# Antibody Fv variants against a GIY-YIG domain-containing protein

The target is a GIY-YIG domain-containing protein.

Target sequence: MKGVYILRIFLDRDKRIRIGSLDTIDFKKGLYAYVGSAMGGLEQRIGRHLRKNKKMHWHIDYLLGKAEIIKVLVRETNSKSEECTAAAELKKSGGAPVYGFGCSDCKCKSHLFYFKSLSMMKIDNYRLLKL

Starting Fv, with heavy (HC) and light (LC) chains each numbered sequentially: VH: QVQLVQSGAEVKKPGASVKVSCKGSGYTFTHHAMHWVRQAPGQRLEWIGEIDPKDGDTKYNQKFKGRVTLTVDISASTAYMELSSLRSEDTAVYYCARGKNGAGPTYPDIWGQGTLVTVSS VL: DVVMTQSPLSLPVTPGEPASISCRSSQSLQFSENLNFLNWYLQKPGQSPQLLIYGASNRASGVPDRFSGSGSGTDFTLKISRVEAEDVGVYYCMQSYESPLTFGQGTKVEIK

Predicted starting complex, target first:
Amino acid sequence: MKGVYILRIFLDRDKRIRIGSLDTIDFKKGLYAYVGSAMGGLEQRIGRHLRKNKKMHWHIDYLLGKAEIIKVLVRETNSKSEECTAAAELKKSGGAPVYGFGCSDCKCKSHLFYFKSLSMMKIDNYRLLKL
Amino acid sequence: QVQLVQSGAEVKKPGASVKVSCKGSGYTFTHHAMHWVRQAPGQRLEWIGEIDPKDGDTKYNQKFKGRVTLTVDISASTAYMELSSLRSEDTAVYYCARGKNGAGPTYPDIWGQGTLVTVSS
Amino acid sequence: DVVMTQSPLSLPVTPGEPASISCRSSQSLQFSENLNFLNWYLQKPGQSPQLLIYGASNRASGVPDRFSGSGSGTDFTLKISRVEAEDVGVYYCMQSYESPLTFGQGTKVEIK
Repeated sequence: MKGVYILRIFLDRDKRIRIGSLDTIDFKKGLYAYVGSAMGGLEQRIGRHLRKNKKMHWHIDYLLGKAEIIKVLVRETNSKSEECTAAAELKKSGGAPVYGFGCSDCKCKSHLFYFKSLSMMKIDNYRLLKL
Repeated sequence: QVQLVQSGAEVKKPGASVKVSCKGSGYTFTHHAMHWVRQAPGQRLEWIGEIDPKDGDTKYNQKFKGRVTLTVDISASTAYMELSSLRSEDTAVYYCARGKNGAGPTYPDIWGQGTLVTVSS
Repeated sequence: DVVMTQSPLSLPVTPGEPASISCRSSQSLQFSENLNFLNWYLQKPGQSPQLLIYGASNRASGVPDRFSGSGSGTDFTLKISRVEAEDVGVYYCMQSYESPLTFGQGTKVEIK
């Protein structure tokens, strides 16, 4: 199963986190949405994100070391370009982008967004993944 | 240590162009936006624009109406600001500054030493 | 463009005394309860600006704890609890809520 996914993430307090080569970022307590793609398999990729014990490879790995995934949304697609489309939708929904996060191999400005509330994290044509 | 080093002072005549360079070191150049800000004598700081070094994408203060061009040379870790059709009012210190990443738009955190550009006949 | 207005524009201080600088924006800079896109810079004589405060209230790395920021929405304050001689210079507020980024007029702090 190939597609795009959104991790809804909760950080329980303000934290300074070194995010690889992006340097140290000051994350505010609250709600985040992360967009990724898994053209090699949604279940395998999401399973990796849910594991605590893993080698740090992506920007998201550093954040997930300090924060919790609360929900996972998925959309089946063969098109990797839907990743940046989802990021644009989250920005339009009122997400504050974390510049440069998770987008080293695409033209997007960010794949991580800070939100005021869960109700603002609306995105069309995604389904809740039951774990 | 993060460092931004700018080219030296310039004296120009009205109608000429100037190109200021800004070399970054101590960080991954393509992972931070580069801002440009100027300060005329006795005046406030004025934002000129910013460039994303990864893809060359730019945002400009419309006050400069296409007189400014921001570029990068990734292989040299260097940003450039070119200002054309110079006027005496463009006499200022020009700064480059690295954008700090976080939630929301980036903002200057590390600044170059400044480049004085003097425009006089 | 978001207009940033500082007061006072000149602030003579006695060393050891507190100082306070006000900054107002022409529109709200508040994104959330805990996040305002308002930053403070100090430009010491003959130097480049340096970041002091980001997000209205967070001290940048290496900034002494005598500096504090507060406020939200359209009203912001920078306080120096006990001014030292090295604190002289021009203080600027700056909004990073929307393009173009805009600065206040500056507040010149000097020893009287």

All structures and binding effects described here are computed predictions, not measurements.

## Trial 1: HC G102F

HC G102F is likely a setback relative to the starting design, which remains the parent, the best design so far. The swap puts an aromatic ring on a flexible CDR-H3 position. Neither design is placed reliably on the target, so contacts cannot explain the result.

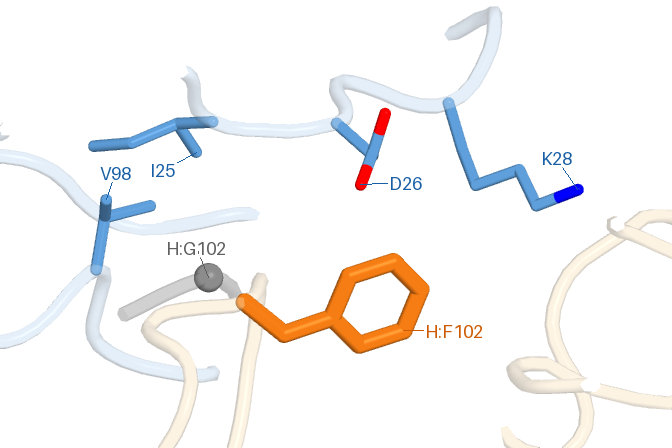
HC G102F, with the old residue in gray, the new one in orange, and target I25, D26, K28 and V98 in blue. Each close-up shows one of several predicted models, with close polar atoms joined by dashes; the description keeps to bonds found in a majority of the models.

## Trial 2: HC G104F

The predicted outcome for HC G104F is a loss of affinity. Replacing this CDR-H3 glycine adds bulk and restricts the backbone, but without a dependable pose for either design the cause is unclear. The parent stays.

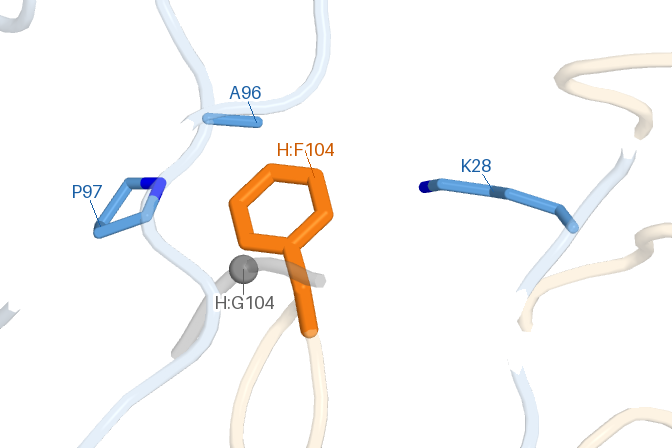
HC G104F with target K28, A96 and P97.

## Trial 3: HC N101R/A103I

When modeled, HC N101R/A103I helps binding, and it becomes the parent. The Fv now adopts a well-defined pose. In CDR-H3, HC R101 lies against target L22 and Y99, while HC I103 nestles among target F27, K28, Y32 and Y114. Arginine's long aliphatic stem and isoleucine's branched hydrocarbon probably cover these largely nonpolar surfaces better than asparagine and alanine can. Neither swap can be credited alone.

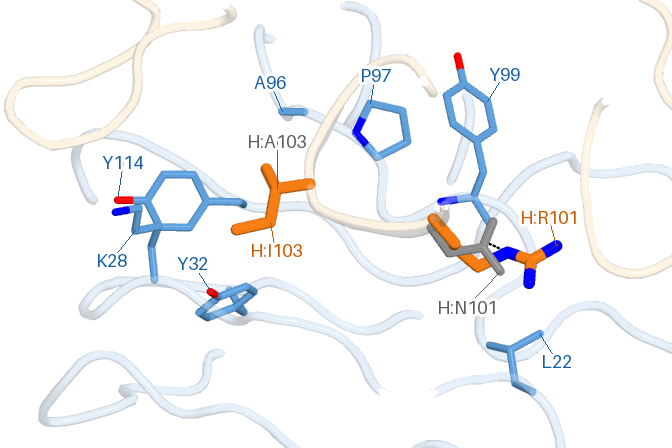
HC N101R/A103I with target L22, K28, Y32, Y99 and Y114.

## Trial 4: LC F31Y/L35W

LC F31Y/L35W sharply reduces predicted binding and is dropped. In the parent's CDR-L1, LC F31 contacts target A96 and Y114, and LC L35 contacts target K28 and Y114. With both enlarged, the pose becomes uncertain. Crowding around target Y114 is plausible, though this trial does not separate the swaps.

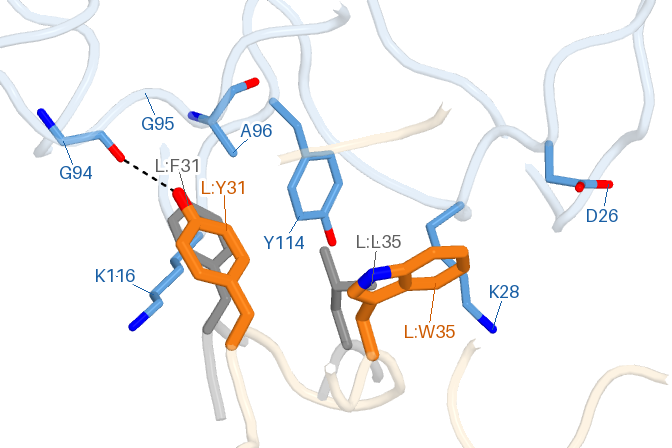
LC F31Y/L35W with target K28, A96, Y114 and K116.

## Trial 5: HC G104V

HC G104V is likely a major setback. The parent's HC G104 forms a backbone-to-backbone hydrogen bond with target P97, whereas the variant cannot be placed reliably. Such a close approach may leave no room for a branched side chain. Glycine is retained.

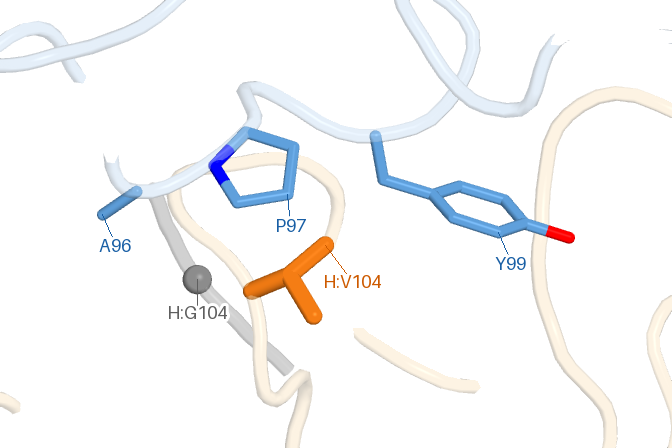
HC G104V with target A96, P97 and Y99.

## Trial 6: HC A33I/K100R

For HC A33I/K100R, the prediction is a gain of affinity, and both swaps carry forward. In CDR-H1, HC A33 has no persistent target contact, but HC I33 reaches target Y99. In CDR-H3, HC K100 hydrogen-bonds to the backbone of target T24, whereas HC R100 only grazes target D26. Added nonpolar contact with the tyrosine ring is a plausible explanation, but neither swap is tested alone.

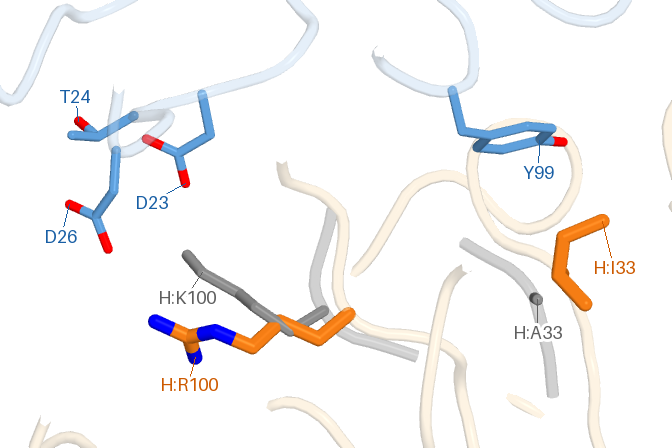
HC A33I/K100R with target D23, T24, D26 and Y99.

## Trial 7: HC G104P

Evaluated computationally, HC G104P hurts binding severely, and the parent stands. The pose that joins HC G104 to the backbone of target P97 gives way to an uncertain one. Proline has no amide hydrogen to donate and constrains the loop, and either property could disrupt that bond.

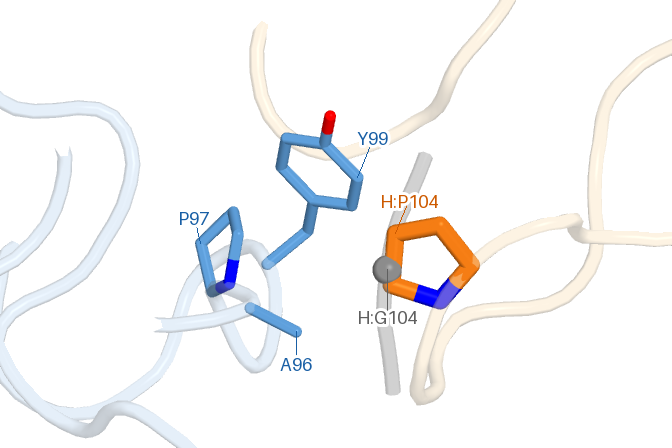
HC G104P with target A96, P97 and Y99.

## Trial 8: HC I103Y

The expected effect of HC I103Y is to weaken binding greatly. HC I103 fits among target F27, K28, Y32 and Y114, but the tyrosine variant has no trustworthy placement. Although lined with aromatic residues, this site appears to suit a compact aliphatic group better than a long ring with a polar tip. Isoleucine stays.

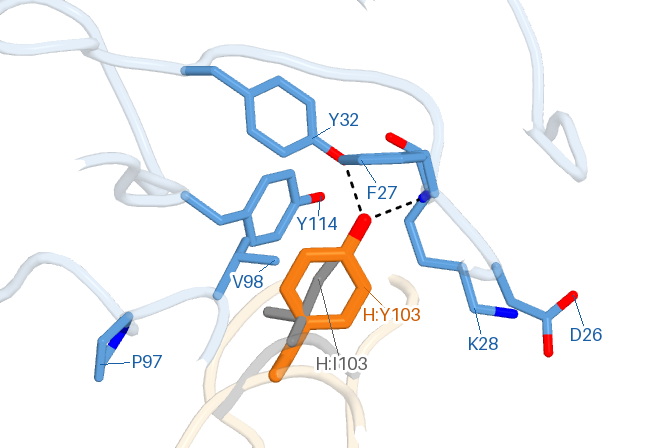
HC I103Y with target F27, K28, Y32 and Y114.

## Trial 9: HC D52E

HC D52E is likely a step backward and is not kept. In CDR-H2, HC D52 rests against target Y99, hydrogen-bonds to it and forms a salt bridge with target K109. Glutamate preserves these interactions and adds packing against that lysine, so the contacts do not explain the loss. The longer side chain may be more costly to hold in place.

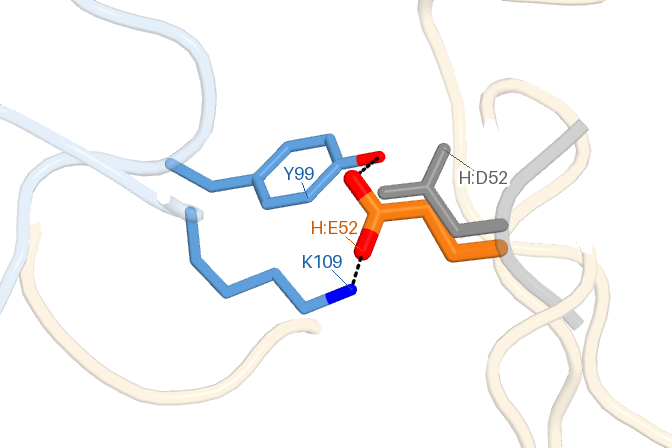
HC D52E with target Y99 and K109.

## Trial 10: HC K54S/LC L35V

The computed outcome for HC K54S/LC L35V is a large loss of affinity, so the parent is unchanged. In CDR-H2, HC K54 hydrogen-bonds to the backbone of target C103, C106 and C108, while the much shorter serine makes no lasting contact. LC V35 keeps the leucine's contact with target Y114 and also meets target K28.

Elsewhere, LC F31 gains contact with target F115 and LC S32 with target K116, but HC I103 loses target F27 and LC N34 loses its backbone hydrogen bond to target K28. Releasing the cysteine-rich loop may account for the decline, although these wider shifts and the LC swap could contribute.

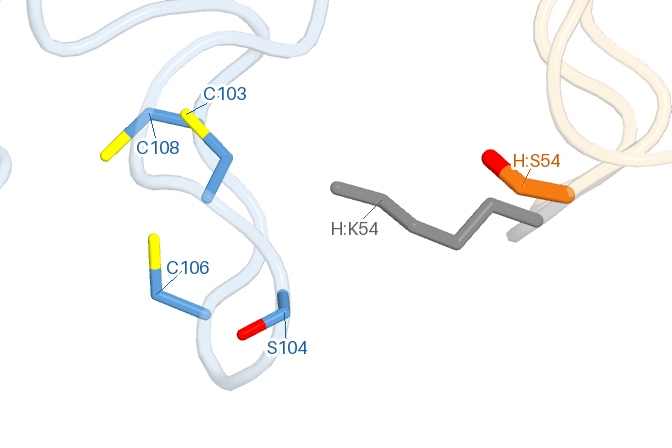
HC K54S with target C103, S104, C106 and C108.

## Trial 11: HC H32V/LC F31V

In the model, HC H32V/LC F31V hurts binding badly, and neither swap is kept. HC H32, in CDR-H1, has no consistent target contact, whereas LC F31 lies against target A96, Y114 and K116. The variant's pose is unresolved. Valine may be too small to replace the phenyl ring, but an indirect effect of the HC swap cannot be excluded.

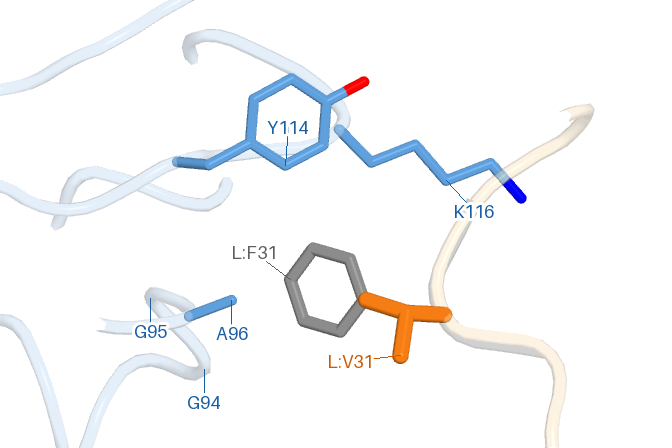
LC F31V with target A96, Y114 and K116.

## Trial 12: HC D57F/LC F31Y

HC D57F/LC F31Y reduces predicted binding and is set aside. In CDR-H2, HC D57 packs against target K109 and forms a salt bridge with it, while the uncharged phenylalanine only brushes it. LC Y31 keeps the parent's ring contacts, adds hydrogen bonds to the backbone of target G94 and Y114, and bonds to target K116 through its own backbone. The lost charge pair may outweigh these additions.

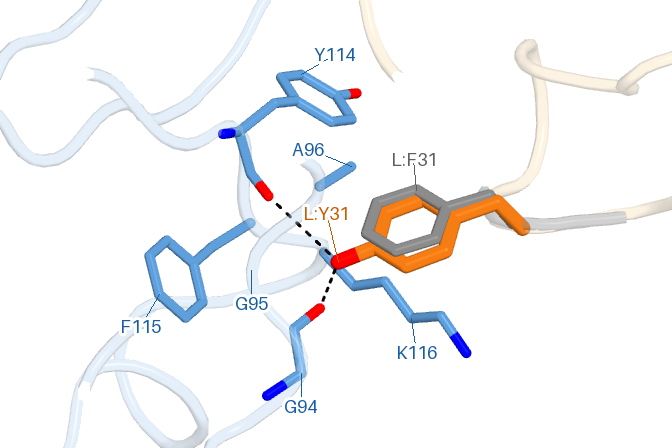
LC F31Y with target G94, A96, Y114 and K116.

## Trial 13: LC F31Y

LC F31Y alone is likely a wash, and the parent keeps phenylalanine. Tyrosine still contacts target A96 and Y114 and hydrogen-bonds to the backbone of target G94 and Y114, while contact with target K116 passes to LC S32. The new bonds may merely repay the cost of stripping water from the hydroxyl. This result points to HC D57F as the liability in trial 12 and, less directly because the parent differs, to LC L35W in trial 4.

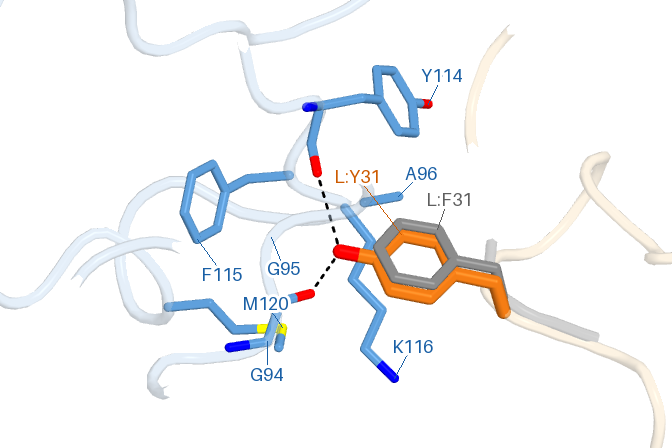
LC F31Y with target G94, A96, Y114, K116 and M120.

## Trial 14: HC I103P/G104P

The prediction for HC I103P/G104P is a steep loss of affinity. The swaps replace both the isoleucine seated among target F27, K28, Y32 and Y114 and the glycine bonded to target P97, and no reliable pose remains. HC G104P is already very unfavorable alone, so the effect of HC I103P is unknown. The parent stays.

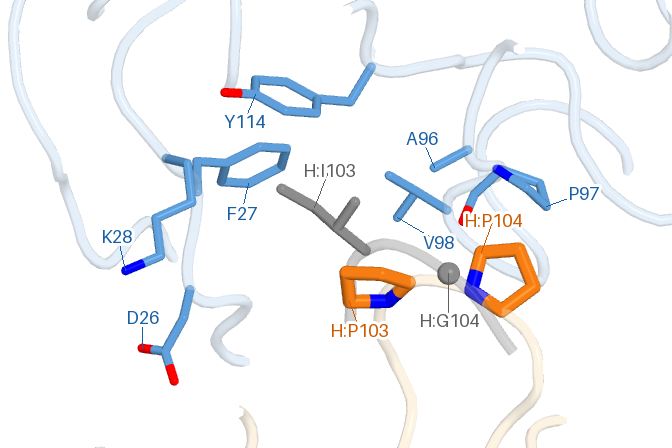
HC I103P/G104P laid onto the parent's pose, with target F27, K28, P97 and Y114.

## Trial 15: HC R101Y/G104R

When modeled, HC R101Y/G104R strongly impairs binding, and it is dropped. In the parent, HC R101 runs along target L22, I25 and Y99 and hydrogen-bonds to the backbone of that tyrosine, while HC G104 bonds to target P97. The variant cannot be positioned with confidence. The result fits a need for glycine at HC position 104, leaving the contribution of HC R101Y unresolved.

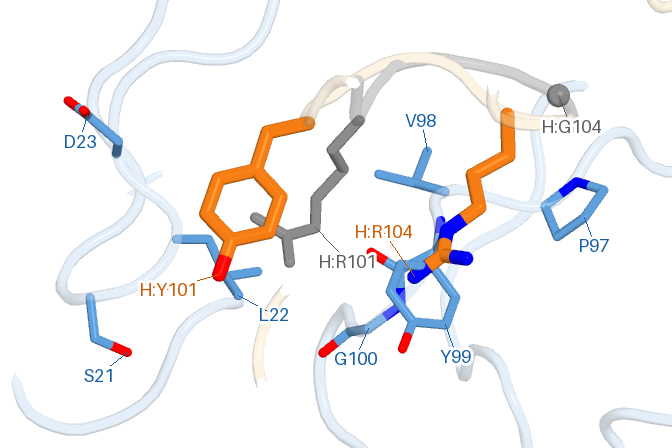
HC R101Y/G104R laid onto the parent's pose, with target L22, P97 and Y99.

## Trial 16: HC D55W

HC D55W boosts predicted binding and becomes the parent. In CDR-H2, the salt bridge from HC D55 to target K109 is lost. Instead, HC W55 lies against target C106 and K107 and hydrogen-bonds to that cysteine's backbone. HC K54 also trades its bonds to the backbone of target C103 and C106 for one to that of target S104. The broad indole surface probably offers more than the aspartate does, perhaps because HC D52 and HC D57 already pair with target K109.

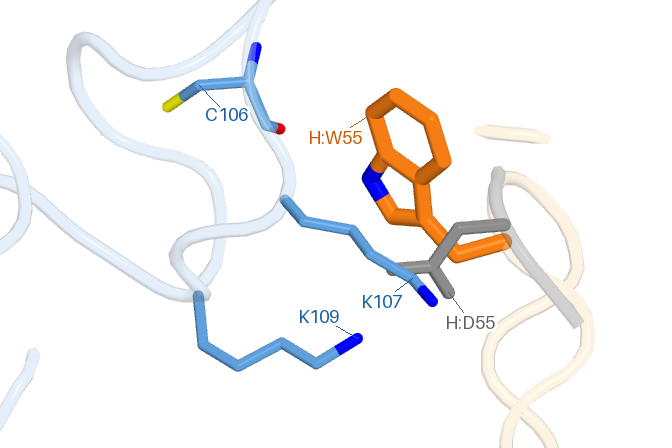
HC D55W with target C106, K107 and K109.

## Trial 17: HC R100H/T106Y

HC R100H/T106Y is likely a large setback, and the parent stands. In CDR-H3, HC R100 sits near the like-charged target R16, whereas histidine hydrogen-bonds to target D26. HC Y106 keeps the threonine's contact with target Y99 and adds hydrogen bonds to the backbone of target P97 and Y99. HC H31 also gains contact with target L22, and HC R101 bonds to that leucine's backbone.

Against these gains, HC W55 loses its hydrogen bond to target C106, HC I103 loses contact with target F27, and LC Y54 loses its hydrogen bond to target D26. The local additions may come at the expense of the wider fit, though neither swap can be singled out.

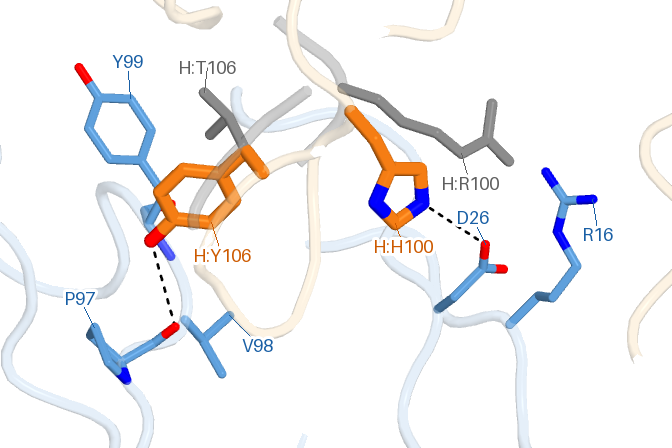
HC R100H/T106Y with target R16, D26, P97 and Y99.

## Final design: HC A33I/D55W/K100R/N101R/A103I

The best design combines the swaps of trials 3, 6 and 16 and leaves the LC unchanged. It is predicted to bind far better than the start, with a confidently modeled interface.

Final sequence: VH: QVQLVQSGAEVKKPGASVKVSCKGSGYTFTHHIMHWVRQAPGQRLEWIGEIDPKWGDTKYNQKFKGRVTLTVDISASTAYMELSSLRSEDTAVYYCARGRRGIGPTYPDIWGQGTLVTVSS VL: DVVMTQSPLSLPVTPGEPASISCRSSQSLQFSENLNFLNWYLQKPGQSPQLLIYGASNRASGVPDRFSGSGSGTDFTLKISRVEAEDVGVYYCMQSYESPLTFGQGTKVEIK

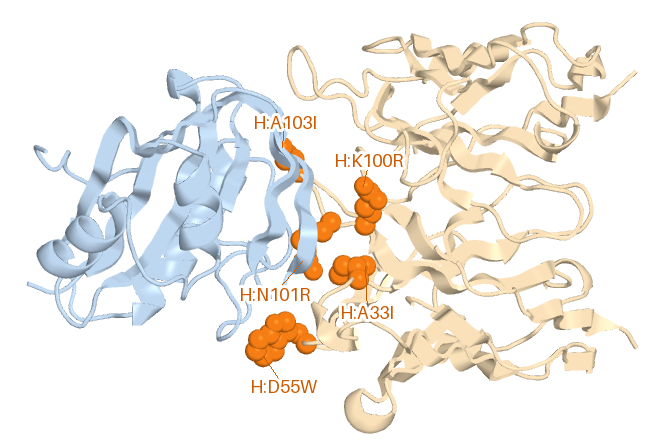
The final complex, with the target in pale blue, the binder in pale orange, and side chains that differ from the start as orange spheres.

## What the predictions favor

In CDR-H3, the predictions favor a long hydrogen-bond donor, HC R101, along target L22, I25 and Y99, and a compact hydrophobe, HC I103, among target F27, K28, Y32 and Y114. The clearest preference is for glycine at HC position 104, whose backbone meets target P97. HC I33 and HC T106 add contact around target Y99.

In CDR-H2, they favor short acidic residues, HC D52 and HC D57, beside target K109, with the long donor HC K54 and the aromatic HC W55 on the cysteine-rich loop. Near target Y114, phenylalanine or tyrosine suits LC position 31, and leucine suits LC position 35. LC S32, LC N34 and the framework residue LC Y54 provide further contacts.

The predictions argue against replacing HC G104, placing phenylalanine at HC position 102 or tyrosine at HC position 103, and lengthening HC D52. Paired swaps suggest, less firmly, avoiding a shorter HC K54 or LC F31, an uncharged replacement for HC D57, and a bulkier LC L35 or HC T106. Extra hydrogen bonds alone do not ensure better predicted binding, and appear to matter less than the overall fit.